Changing a nanobody against a CAP-Gly domain-containing protein

The target is a CAP-Gly domain-containing protein from Clupeocephala, possibly a single domain of it: MDLQIGHRVRVLLPTGRISTGTLRYLGQPHGSSDFYLGVELELAENVKEVGTYQGQCYFDCKPGHGAFVAFSKLLLAWE

The starting nanobody, numbered sequentially like the target and not by an antibody scheme, is: QVQLQESGGGLVQAGGSLRLSCAASGNIDGINVFGWYRQAPGKEREFVAGINLIYTLYADSVKGRFTISRDNAKNTVYLQMNSLKPEDTAVYYCAATDSVTDTRYWGQGTQVTVSS

The two are predicted to dock like this:
């Protein structure tokens, strides 16, 4: 299954929490050496960032609902 | 320790196809993600495609032209590259990620050259 913007995802966050969200960004942010999933989480997490990486916005989301997640931390995706 | 060996690179005319292989060996028990990256002279290394047990993803520049696949019995990952363009010219690297330790392993790279 090819991942696409709008897919629902379950991801492992750096906190160790497994969370559900919607895929809003697929790409390599400026200054990054790797590819990330930008996820709008269903529930607010105790994280500071919204769709911003190193001061640049890559996707919009509800405040406190944004996360950048490595592909290695993707657990499940569905349409 | 994990070793990755790429093969299948070469010279091809624009519009042609190549199939890259990445054979993984060593202690691969924790490896759950493989990826292909490429680096052209004077440019930063960029992501091309990634695969885990179920899901694939692609950079926009290769979507629809390249296909990543995996043969678990052979511990080998493939990149089928179709409709090749001169801008696809680069050294292609295989990468493997151990999601338990967050360690990434790289192959030595294989040259792909696409002539017009």
């Amino acid at each position: 299954m090819d991942l696409q913007i709008g897919h629902r995802v379950r991801v492992l966050l750096p906190t160790g929490r497994i969370s559900t969200g919607t895929l809003r960004y697929l790409g390599q942010p400026h200054g990054s050496s790797d590819f990330y999933l930008g996820v709008e989480l269903e529930l607010a997490e105790n994280v500071k960032e919204v769709g911003t990486y190193q001061g640049q916005c890559y996707f919009d989301c509800k405040p406190g609902h944004g996360a950048f997640v490595a592909f290695s931390k993707l657990l499940l995706a569905w349409e | 320790q994990v070793q990755l060996q790429e093969s299948g690179g070469g010279l091809v005319q624009a519009g042609g196809s190549l199939r890259l292989s990445c054979a993984a060996s060593g202690n691969i028990d924790g490896i759950n993600v493989f990826g292909w990256y490429r680096q052209a002279p004077g440019k930063e290394r960029e992501f091309v495609a990634g695969i885990n047990l179920i899901y694939t993803l692609y950079a926009d520049s290769v979507k629809g032209r390249f296909t990543i696949s995996r043969d678990n019995a052979k511990n080998t990952v493939y990149l089928q590259m179709n409709s090749l363009k001169p801008e696809d010219t680069a050294v292609y690297y295989c990468a493997a990620t151990d999601s338990v330790t967050d360690t990434r392993y790289w192959g030595q790279g294989t040259q792909v050259t696409v002539s017009s």

None of these binders has been made or assayed, and all structures and effects on binding are predictions.

The first variant combines V33->H in CDR1 with D102->Y in CDR3, and it scores far below the starting design. Originally, the binder's V33 rests against target F71 and S72, in a short helix, while its D102 forms a salt bridge with target K73. The variant has no reliable bound structure. Putting a larger, polar ring against the helix and removing a charge pair could each be costly, but their effects cannot be separated.

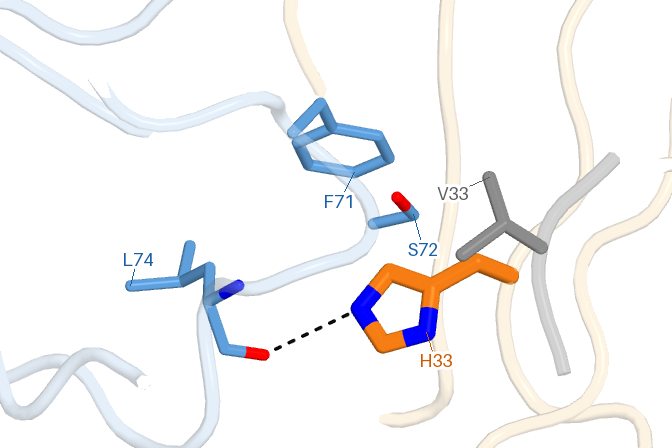
V33->H beside target F71, S72 and L74, with the old side chain in gray, the new one in orange and target residues in blue. Here and below, any dashes link polar atoms that lie close in one sampled model; a bond that most other predictions lack is treated as absent in the text.

Pairing N32->H with D102->A is expected to hurt binding relative to the start. The binder's N32 only grazes target S72, whereas alanine at 102 gives up the charge that pairs with target K73. The lost salt bridge is the more obvious suspect, although this variant cannot be placed with confidence either.

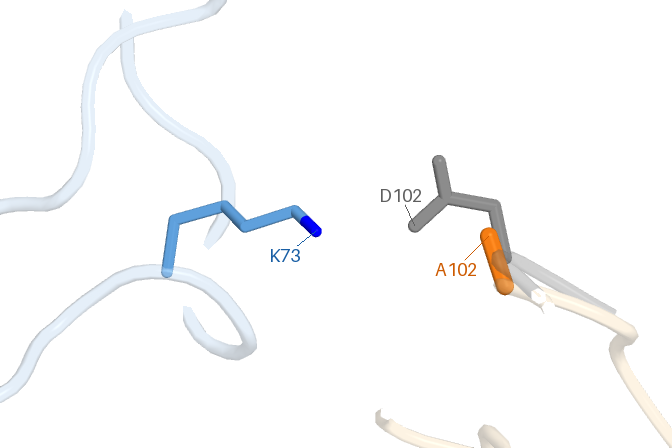
D102->A near target K73, with the variant overlaid on the earlier design's pose.

In CDR2, T56->Q and L57->R together give a much lower predicted affinity. In the starting binder, T56 makes backbone-to-backbone hydrogen bonds with target M1 and L3, plus further hydrogen bonds to M1 and D2. Its neighbor L57 sits against a hydrophobic patch formed by target L3, F35 and F71. The new contacts are uncertain, but a charged arginine is probably a poor match for that patch.

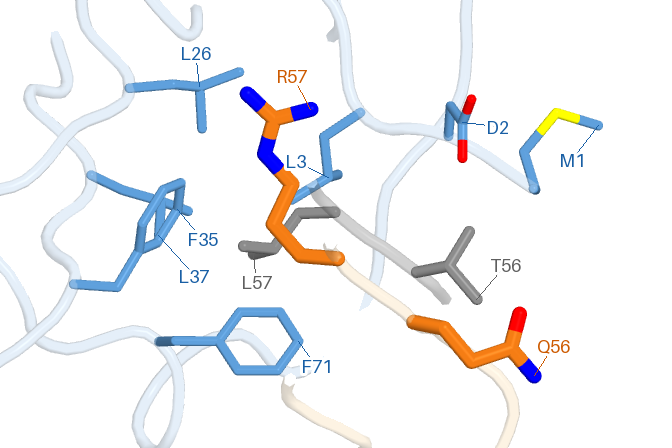
T56->Q and L57->R among target M1, D2, L3, L26, F35, L37 and F71.

A variant with T97->Y and D102->A, both in CDR3, is expected to be a much weaker binder than the start. The binder's T97 lies at the fringe of target S72, where a bulky tyrosine may not fit, and the charge partner for target K73 is again removed. No dependable pose is available to check either explanation.

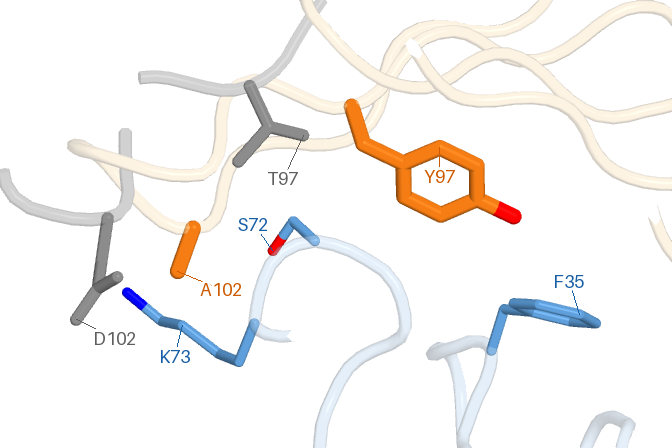
T97->Y and D102->A with target F35, S72 and K73.

The single change T56->R is predicted to strengthen binding. Arginine keeps the backbone pairing with target M1 and L3 and replaces the hydrogen bond to target D2 with a salt bridge. Elsewhere, binder Y37 settles against target D34, and binder Y58 loses its packing against target D2. A long, positive side chain beside an acidic residue plausibly explains the gain. This variant becomes the best design so far.

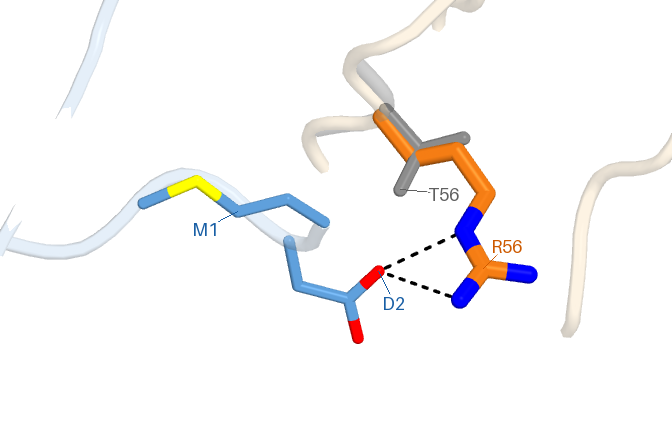
T56->R next to target M1 and D2.

Adding S99->A in CDR3 leaves predicted affinity about the same. Alanine loses serine's packing against target S72 but keeps the hydrogen bond to target K73, which comes from the binder's backbone. Binder T97 now rests on S72, perhaps compensating. The serine hydroxyl appears dispensable, but the change is not carried forward.

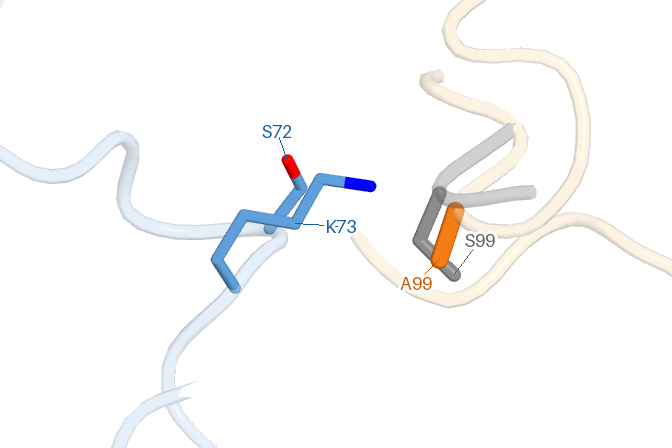
S99->A beside target S72 and K73.

With G50->I and L57->V in CDR2, the next variant scores above the best design so far. Glycine, having no side chain, hardly reaches target F71, while isoleucine lies against both F35 and F71. The shorter valine at 57 keeps target L3 and F35 and trades F71 for L26. Binder Y37 gains a hydrogen bond to the backbone of target F35, and binder F47 and R104 gain packing against target Q28 and D34, respectively, while binder Y55 leaves target F71. The two changes probably cover the hydrophobic patch more fully between them, and both are kept.

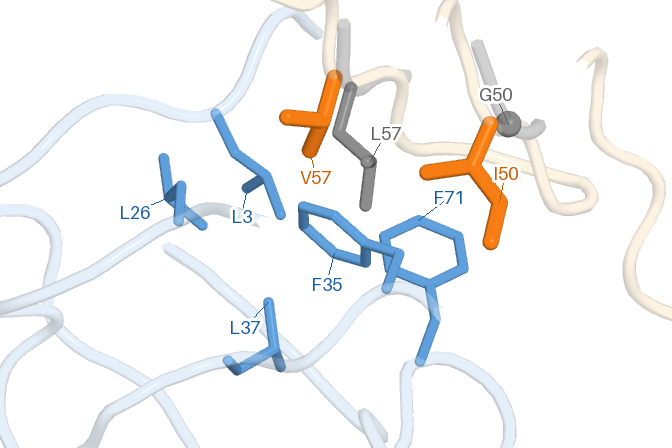
G50->I and L57->V with target L3, L26, F35, L37 and F71.

N52->R and Y55->W, also in CDR2, are together expected to help. Where asparagine touches only target F71, arginine also reaches S72 and hydrogen bonds to the backbone of L74. Tryptophan gives up tyrosine's hydrogen bond to the backbone of target A77, but retains packing against M1, L3, L74, L76 and A77 and adds L75. Binder N32 now packs against target S72 and bonds to its backbone, and binder V57 reaches target F71. A broader ring suits this leucine-rich surface and a long hydrogen-bond donor suits exposed backbone, so either change could be responsible. Both join the best design so far.

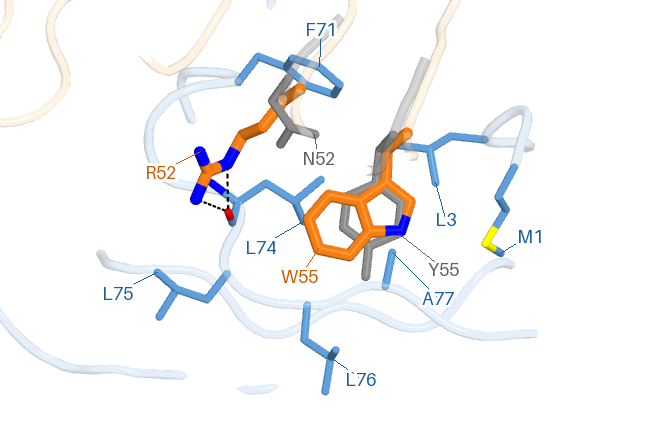
N52->R and Y55->W among target M1, L3, F71, L74, L75, L76 and A77.

Combining I50->Y with R56->W is predicted to weaken binding greatly. Tyrosine still meets target F35 and F71 and adds a hydrogen bond to D34. Tryptophan preserves the backbone pairing and leans on target M1 and D2; by this stage, the arginine it replaces no longer shows its salt bridge. Binder W55 also gains a bond to the backbone of target A77. Against these gains, the binder's framework loses the R45 hydrogen bond and F47 packing at target Q28, and binder V57 loses target L3. The two large rings may shift how the nanobody sits, though the contacts do not fully explain so large a drop.

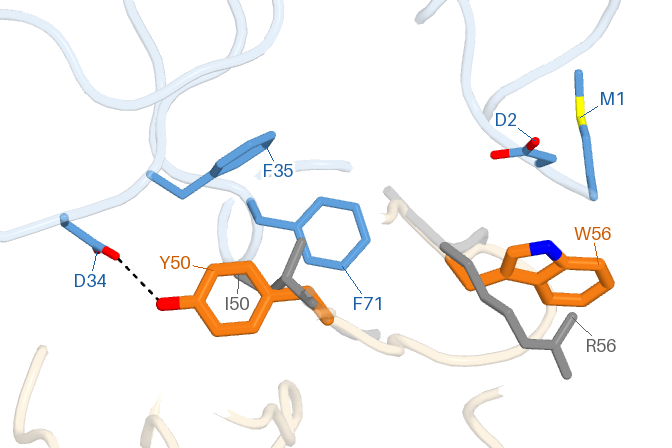
I50->Y and R56->W with target M1, D2, D34, F35 and F71.

The CDR3 changes T97->I and S99->P yield a variant that scores far below the best design so far. Isoleucine, like threonine, only brushes target S72, and the backbone at 99 still bonds to target K73. Packing is lost between binder N32 and target S72, and between binder F47 and target Q28. Proline might restrict the loop unfavorably, but the local contacts offer little explanation.

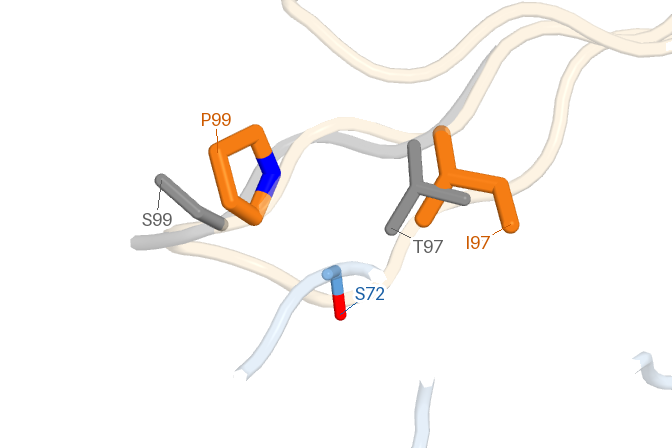
T97->I and S99->P near target S72.

When R56->A is paired with V57->M, predicted affinity is much lower. Before the changes, binder R56 pairs with the backbone of target M1 and L3, and binder V57 fits against target L3, L26, F35 and F71. Afterward, no trustworthy pose emerges. Methionine may be too long for that space, and alanine removes the positive charge near target D2.

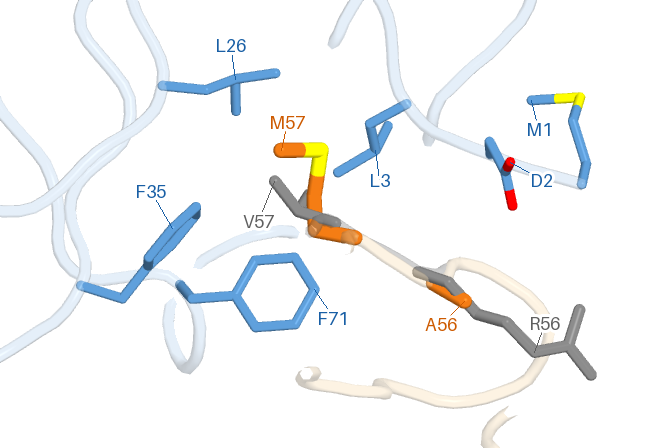
R56->A and V57->M among target M1, D2, L3, L26, F35 and F71.

A variant carrying I50->K and I54->V is expected to be a weaker binder than the best design so far. Lysine retains contact with target F35 and F71 and forms a salt bridge with D34, while valine keeps the backbone hydrogen bond to target M1. Binder Y37 switches its hydrogen bond from target F35 to D34, and the binder's R45 bond and F47 packing at target Q28 disappear. The new salt bridge may not repay the cost of placing a charge beside aromatic rings, though I54->V could also contribute.

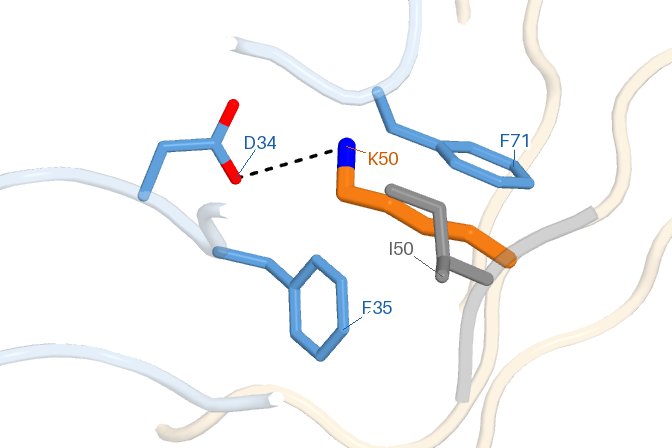
I50->K beside target D34, F35 and F71.

Y58->S in CDR2 and D102->S in CDR3 are jointly expected to hurt. Position 58 goes from a marginal contact with target D2 to no consistent contact, and position 102 goes from a salt bridge with target K73 to a glancing touch. Binder R56 gains packing against target D2, but binder Y37, R45 and V57 lose contacts with target F35, Q28 and F71, respectively. The result again suggests that the charge pair matters, without isolating it.

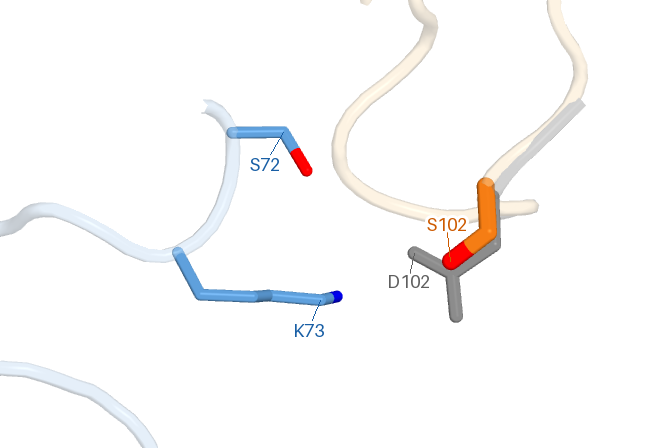
D102->S near target S72 and K73.

Making I51->Y and I54->T in CDR2 is predicted to weaken binding sharply. Position 51 only skims target F71 before and after, and position 54 keeps its backbone bond to target M1. Binder R52 and W55 even gain contacts with target F71, while binder F47 loses its packing against target Q28. These contacts do not account for the size of the effect, which may involve the shape of the loop itself.

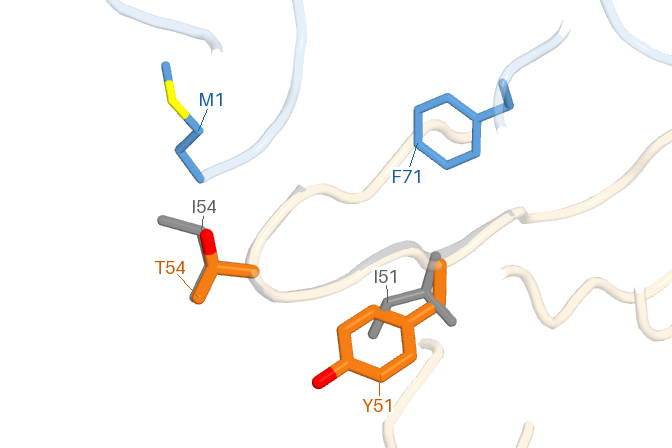
I51->Y and I54->T with target M1 and F71.

With W55->Y and R56->P, the design scores far below the best design so far. Binder W55 ordinarily spans target M1, L3 and L74 through A77, with binder R56 paired to the target's backbone beside it. The variant has no convincing placement. Tyrosine at 55 is compatible with the earlier poses, so suspicion falls on proline, which lacks the backbone NH used in such pairing, though losing the larger ring may add to the cost.

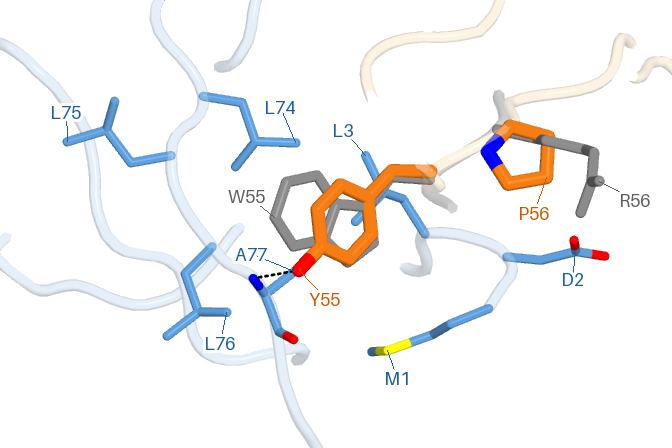
W55->Y and R56->P among target M1, D2, L3, L74, L75, L76 and A77.

On its own, N32->T in CDR1 makes no appreciable difference to predicted affinity. Asparagine packs against target S72 and hydrogen bonds to its backbone, whereas threonine scarcely reaches it. Those contacts therefore seem to contribute little, and the change is not kept.

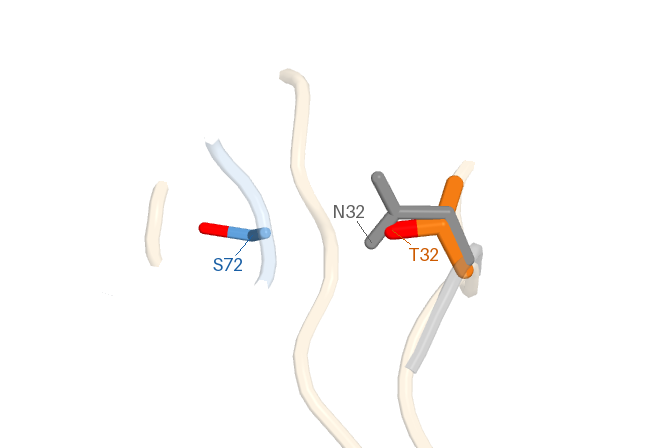
N32->T beside target S72.

The best design overall carries G50->I, N52->R, Y55->W, T56->R and L57->V. Its predicted affinity is much higher than that of the start, and its interface is modelled with moderate confidence. Its sequence is: QVQLQESGGGLVQAGGSLRLSCAASGNIDGINVFGWYRQAPGKEREFVAIIRLIWRVYADSVKGRFTISRDNAKNTVYLQMNSLKPEDTAVYYCAATDSVTDTRYWGQGTQVTVSS

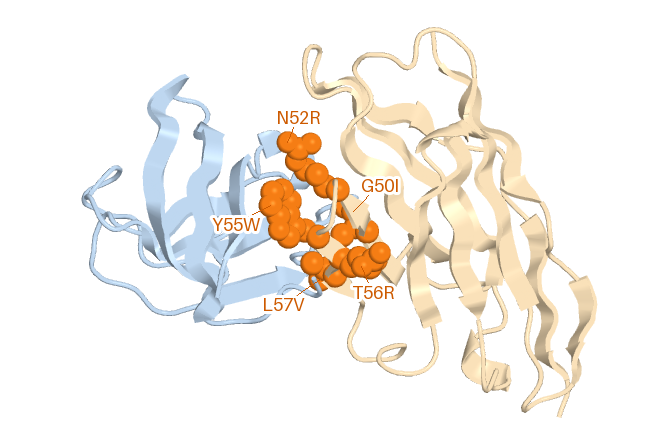
The whole final complex, with the target in pale blue, the binder in pale orange and side chains that differ from the start as orange spheres.

Against this target, the predictions favor an interface carried mainly by CDR2. Medium-sized hydrophobic side chains, I50 and V57 in the binder, cover the patch of target L3, L26, F35 and F71. A broad aromatic at binder 55 lies across target M1, L3 and L74 through A77, accompanied by an arginine at 52 that reaches the target's backbone. The evidence supports each of these pairs as a unit. Binder positions 54 and 56 pair their backbones with the target's N terminus, and arginine at 56, near target D2, is the only change with a predicted benefit shown in isolation.

Around this core, the favored design keeps binder V33 against the target's helix, framework residues Y37, R45 and F47 against target F35 and Q28, and complementary charges, with binder D102 facing target K73 and binder R104 facing target D34. Binder positions 32 and 99 tolerate threonine and alanine, respectively. The warnings all come from paired changes, so they are tentative: the predictions disfavor positive charge or extra bulk at binder 50 and 57, large rings at 33, 51, 56 and 97, proline at 56 or 99, replacing I54, and losing the acidic side chain at 102.